Mutating a minibinder against a cupin barrel protein

A tryptophan sits in a loop of the target, beside a phenylalanine and close to several acidic residues. The site around it also takes in arginine-bearing loops and a helix that presents two methionines. The target is a Cupin 2 conserved barrel domain protein from Planctomycetaceae, and the binder is a helical minibinder of 69 residues.

Target sequence: MTESTKDSPSAAMPQMISLSEIEAVACPCGWAQRAFGHDAGTSVSVHYTQITKAARTHYHREHQEIYVVLDHAAHATIELNGQSYPLTKLLAISIPPLVRHRIVGEATIINIVSPPFDPADEWFDSSDMNCDEMNADMNTADTSSALPMEIHHV

Starting binder sequence: MRRRLSREEARRLAELLIRAYLEHQAGPQDYAPYFDSEEDDREFIRAMYDARYDLEATVDFLVEYSRRR

Backbone model:
Amino acid sequence: MTESTKDSPSAAMPQMISLSEIEAVACPCGWAQRAFGHDAGTSVSVHYTQITKAARTHYHREHQEIYVVLDHAAHATIELNGQSYPLTKLLAISIPPLVRHRIVGEATIINIVSPPFDPADEWFDSSDMNCDEMNADMNTADTSSALPMEIHHV
Amino acid sequence: MRRRLSREEARRLAELLIRAYLEHQAGPQDYAPYFDSEEDDREFIRAMYDARYDLEATVDFLVEYSRRR
């Protein structure tokens, strides 16, 4: 037994995971079970997302998303660049970078994200509304020992 | 981050920033006052995500981050 196979080509291996076995993670719009992150070596990530409240309208600079609607509340909609469209079962929605979007109403979707999901690629046209509330909270909790600095004039 | 944070200071900040995300969907643009660059904002957001927004893990990040400069 001296024969060996050399020059094995590098090939991606198939992967399988049940999204229901993944720990759900809280997000501002509800819950998500996310598969095939950056470490998986796949070209996309796949997310089973339960939307329980309206998110802030947002866009991505570097990622596209494809939603597949699995279930939805009556009158649930998707907003795309300021236009509202009713959700229906098995509706597929392509959301390229820079398209402003959110779902309004409760829904369950599959979200396919290319390249794989990056939580830091979420941007807003009107960050000041949430920023104002956050800054107000920071101002009421401001202490000289907790935040970067306070200029004191002698 | 202008100076090193004590762990207690970092905890108060971590609580605030985690709540900002979960209650107000804060993103890189909103965190800019607390980090030296957009790249650092995004690094922080990824770190919170990887830690599942665990408070103590987020505190660890902020303490370590405050010591870089």

All structures and changes in binding here come from computation, and none has been checked by measurement. Each mutant is made from the template, meaning the best design so far, which at first is the starting binder.

The first mutant is Q25I. Binder Q25, in the loop after helix 1, lies against target P28, A55, R56 and F124, and forms hydrogen bonds with target R56 and E122. Relative to the template, predicted binding deteriorates sharply. The mutant cannot be placed on the target with confidence. Isoleucine has no side-chain amide and branches close to the backbone, so it probably both loses hydrogen bonds and fits this polar niche poorly.

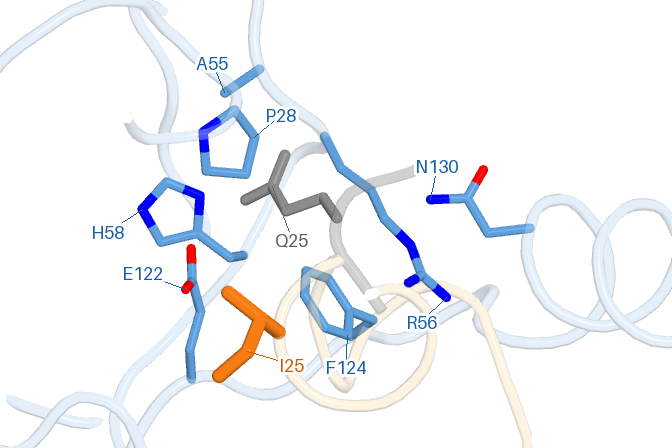
Q25I laid onto the template's pose, with the old side chain in gray, the new one in orange, and target residues including R56, E122 and F124 in blue. In every panel, a dashed line is a polar contact in that particular model; the discussion ignores those that don't recur across predictions.

L13D changes a helix 1 leucine that rests on target M138. When it is applied, the hold on the target is expected to weaken. The aspartate makes no lasting contact and the binder shifts: its H24 gains contacts with target P28, A55 and R56, while its A20 leaves target M134. A charged group is probably a poor partner for the nonpolar methionine surface.

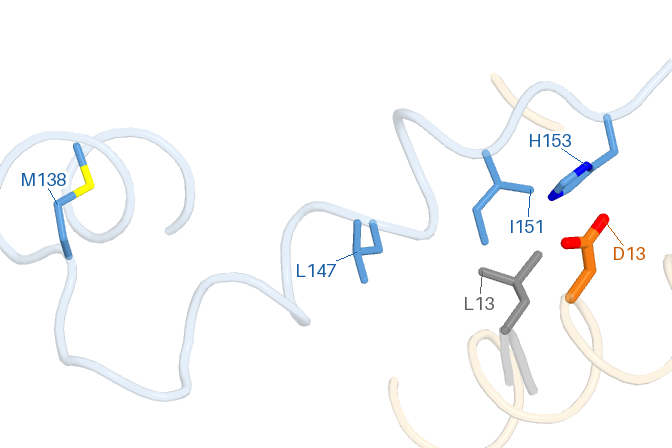
L13D with target M138, L147, I151 and H153.

I45A shortens a helix 3 side chain that covers target P119 and A120. For this mutant, predicted affinity falls far below the template's. Alanine reaches only A120, and in the altered pose binder Q25 loses its hydrogen bond to target E122 and its contact with F124. The bulk of isoleucine may seat helix 3 in a way that also supports the rest of the interface.

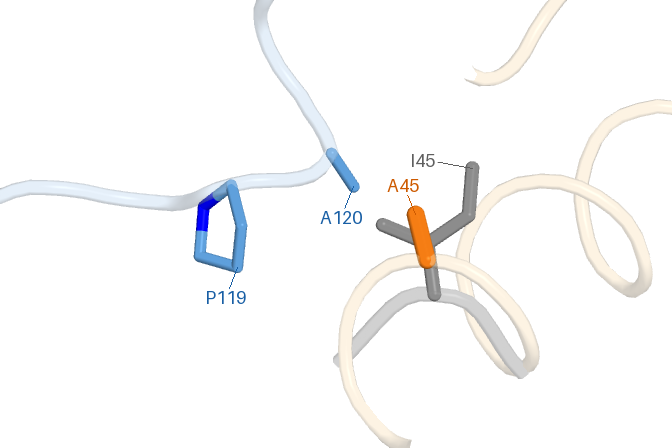
I45A with target P119 and A120.

L17I swaps another helix 1 leucine touching target M138 for its isomer. The computed effect on binding is unfavorable. Isoleucine still meets M138, but the pose moves, bringing binder Y31 onto that methionine and taking binder R42 off target W123. The local contact does not explain the loss, though branching nearer the backbone may disturb how the helix packs.

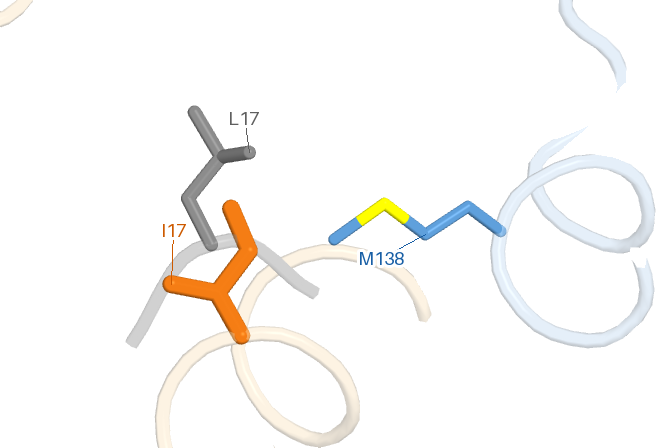
L17I beside target M138.

R46N replaces a helix 3 arginine that forms a salt bridge with target D118 and leans on A120. With asparagine in the binder, modelled affinity drops steeply. No reliable bound arrangement emerges. Asparagine is short and neutral, so the likely cause is the loss of both the reach and the charge needed to pair with D118.

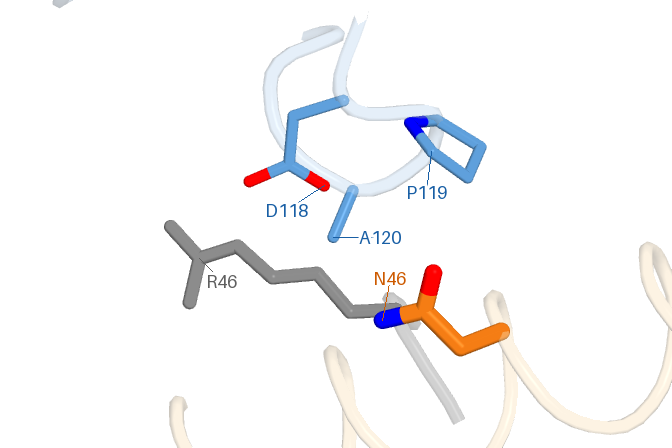
R46N with target D118, P119 and A120.

I45Y puts an aromatic ring in place of the isoleucine over target P119 and A120. Of the two designs, the template is predicted to be the better binder by a wide margin. The mutant's position on the target is uncertain. Taken with I45A, this suggests a size requirement, with alanine filling too little space and tyrosine needing too much.

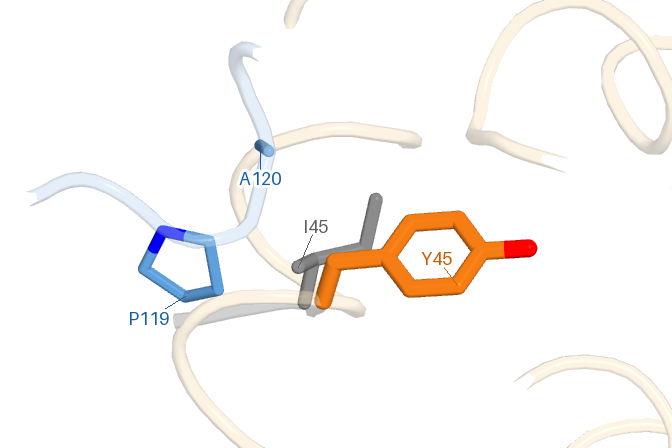
I45Y with target P119 and A120.

G27V adds a side chain to a loop glycine just before helix 2, which only grazes target R56 and F124. Against the template, computed binding deteriorates greatly. There is no trustworthy pose from which to read new contacts. Glycine allows tight turns and close approaches, so valine may distort or crowd the loop that carries binder Q25.

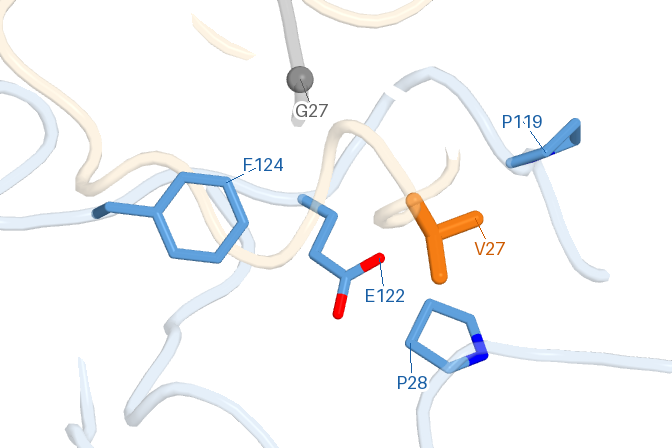
G27V laid onto the template's pose, with target P28, P119, E122 and F124.

E9L alters a helix 1 glutamate that has no persistent contact with the target. With this mutation, binding is predicted to weaken. Leucine finds no steady partner either, although the binder moves, and the contacts leave the result unexplained.

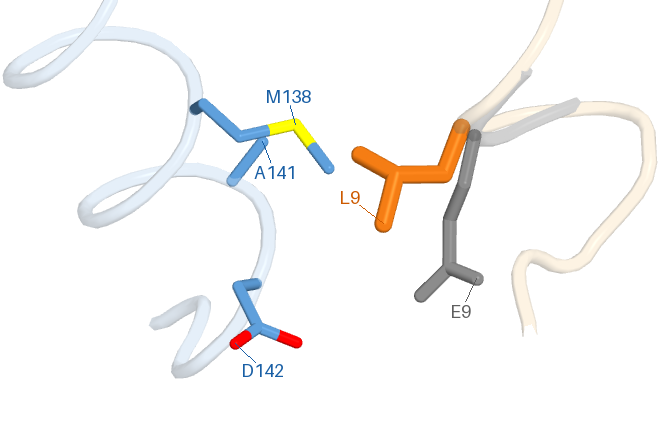
E9L with the old binder laid onto the new pose, near target M138, A141 and D142.

E9Q gives the same non-contacting glutamate a neutral replacement of similar shape. For this mutant, expected affinity falls relative to the template. Glutamine also stays clear of the target. In the shifted pose, binder L16 gains target L147 and binder R42 loses its hydrogen bond to the backbone of target A120. Both mutations at position 9 remove a negative charge, which may help stabilize the binder's arginine-rich first helix.

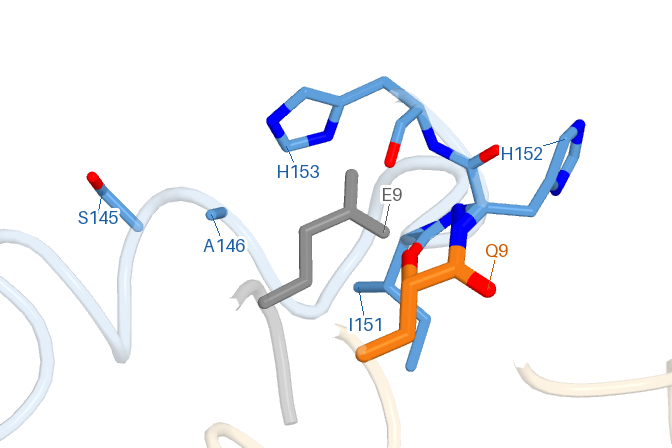
E9Q with target S145, A146, I151, H152 and H153.

D30E lengthens the helix 2 aspartate that forms a salt bridge with target R56. The predicted effect on binding is unfavorable. Glutamate keeps the bridge and adds a contact with target M149, but the binder is displaced. Its H24 takes over target P28 and A55 from its Q25, and its A20 leaves target M134. Keeping the charge pair with a longer side chain seems to cost some of the surrounding fit.

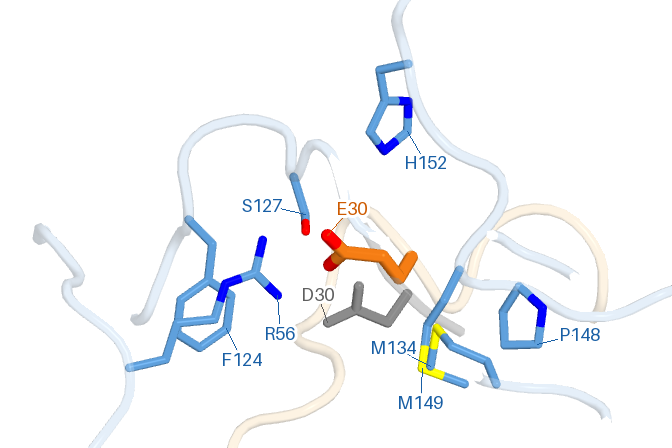
D30E with target R56, F124, M134 and M149.

R42M changes a helix 3 arginine that forms salt bridges with target E62 and D118, donates a hydrogen bond to the A120 backbone, and lies against A120 and W123. When methionine goes into the binder, predicted affinity rises, and this mutant becomes the template. The pose adjusts, and methionine keeps the packing against A120 and W123 with none of the polar bonds. Nonpolar contact may be what matters here: methionine can lie along the tryptophan ring without the cost of stripping water from a charged group.

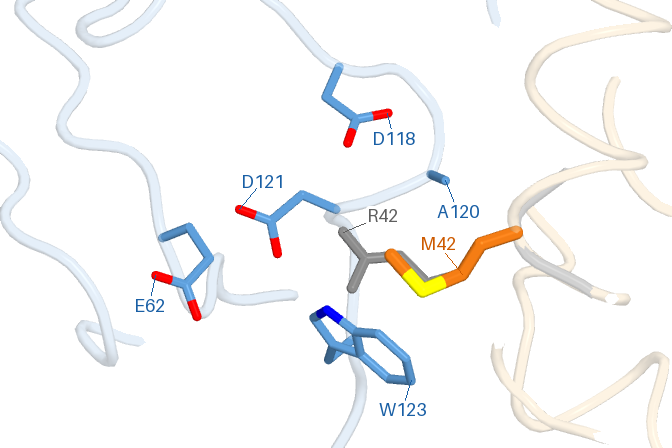
R42M with target E62, D118, A120 and W123.

Q25I now goes into the R42M template, where the glutamine nestles among target P28, A55, R56, E122 and F124 and still hydrogen-bonds to R56 and E122. Between template and mutant, the template is by far the better predicted binder. Again no dependable pose is found, which suggests that the change in helix 3 does not relieve the need for this loop's hydrogen bonds.

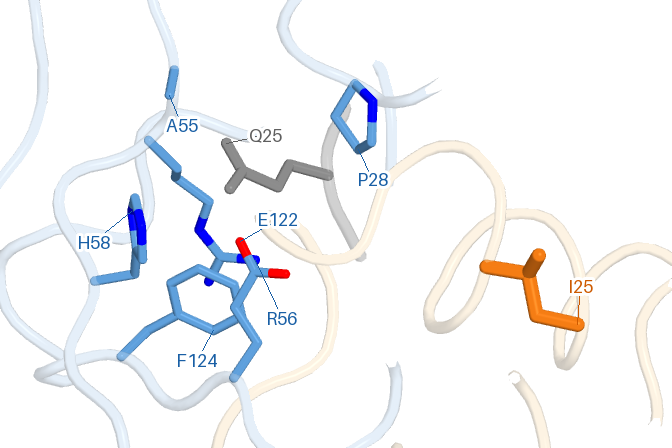
Q25I laid onto the R42M template's pose, with target P28, R56, E122 and F124.

Y53M replaces a tyrosine in the loop after helix 3 that only brushes target A26. Relative to the template, modelled binding improves, so the template now carries R42M+Y53M. The methionine has no stable contact with the target, but the binder resettles and its H24 regains a backbone hydrogen bond to target N130 that the starting design also has. The benefit is probably indirect, and the contacts do not show how it arises.

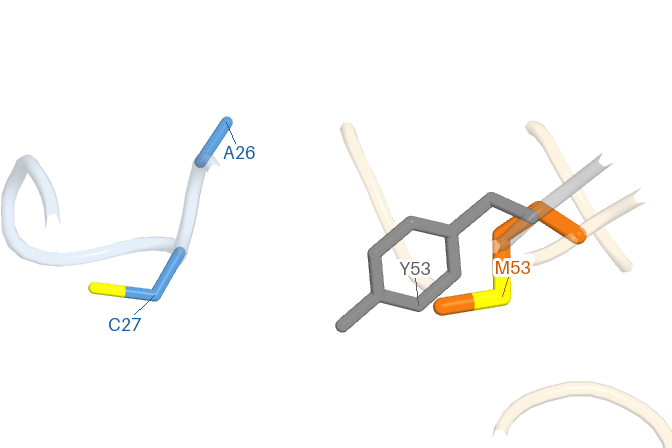
Y53M with target A26 and C27.

R2D reverses a charge near the binder's N terminus, where the arginine makes no sustained target contact. When it is applied, binding is expected to weaken greatly. The pose changes, and the aspartate makes only glancing contact with target I151. That does not account for so large a loss, though altered electrostatics could contribute.

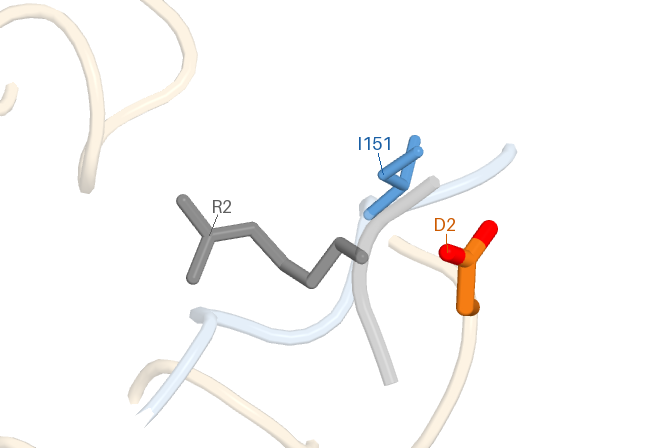
R2D with the old binder laid onto the new pose, near target I151.

H24D changes the histidine at the end of helix 1, which rests against target N130 and M134 and makes the backbone hydrogen bond to N130. For this mutant, computed affinity falls below the template's. Aspartate merely skims target R56 and V154. As the binder moves, its L16 loses target M138 and its D30 loses target M134. A small carboxylate probably cannot supply the packing of the histidine ring.

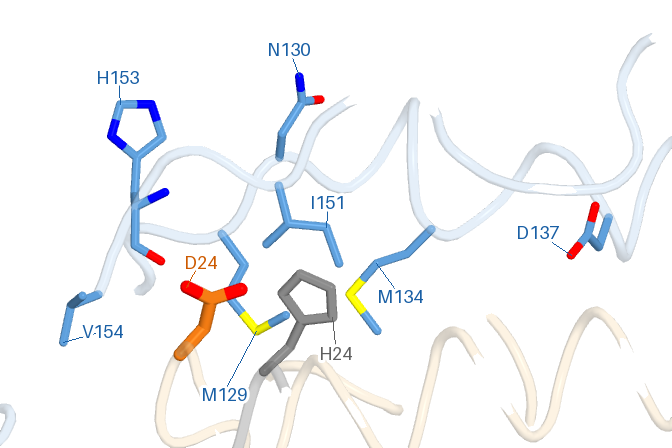
H24D with target N130, M134, D137 and V154.

A26S adds a hydroxyl to the binder's loop alanine next to Q25, which lightly touches target R56 and M134. The predicted effect on binding is strongly unfavorable. Serine makes only faint contact with target R56, F124 and M129. The pose shifts, breaking the hydrogen bond from binder H24 to target N130 and parting binder Q29 and D30 from target W123 and M134, respectively. The hydroxyl may favor a different loop shape and so misalign its neighbors.

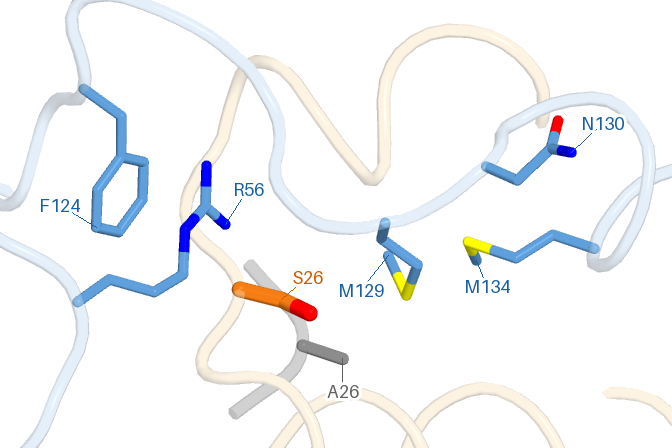
A26S with target R56, F124, M129, N130 and M134.

The best design overall is R42M+Y53M. It has a confidently modelled interface and is predicted to bind far better than the starting binder.

Final binder sequence: MRRRLSREEARRLAELLIRAYLEHQAGPQDYAPYFDSEEDDMEFIRAMYDARMDLEATVDFLVEYSRRR

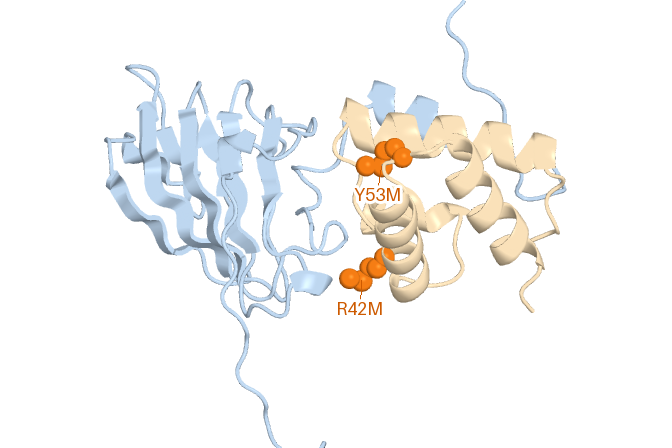
The final complex, with the target in pale blue, the binder in pale orange, and binder M42 and M53 as orange spheres.

Against this target, the predictions favor a glutamine at binder position 25, hydrogen-bonded to target R56 and E122, with histidine before it and a compact alanine and glycine after it. Binder position 30 suits aspartate better than glutamate opposite target R56. On helix 3, they favor methionine at 42 against target A120 and W123, a medium-sized nonpolar residue at 45 over target P119 and A120, and arginine at 46 to pair with target D118. Methionine is preferred to tyrosine at 53, apparently indirectly.

The modelled interface also rests on positions that no mutant tests. Binder L16, A20 and Y34 cover the target's M134 and M138 patch, binder P28, Q29 and E38 surround target W123, binder E38 pairs with target R61, and binder Y49 meets target R34, F117 and P119.

The predictions argue against branched side chains at binder positions 25 and 27, serine at 26, a much smaller or larger residue at 45, and a short neutral one at 46. They also disfavor aspartate at 2, 13 or 24, isoleucine at 17, and removing the charge at 9, so even positions without steady target contact call for care.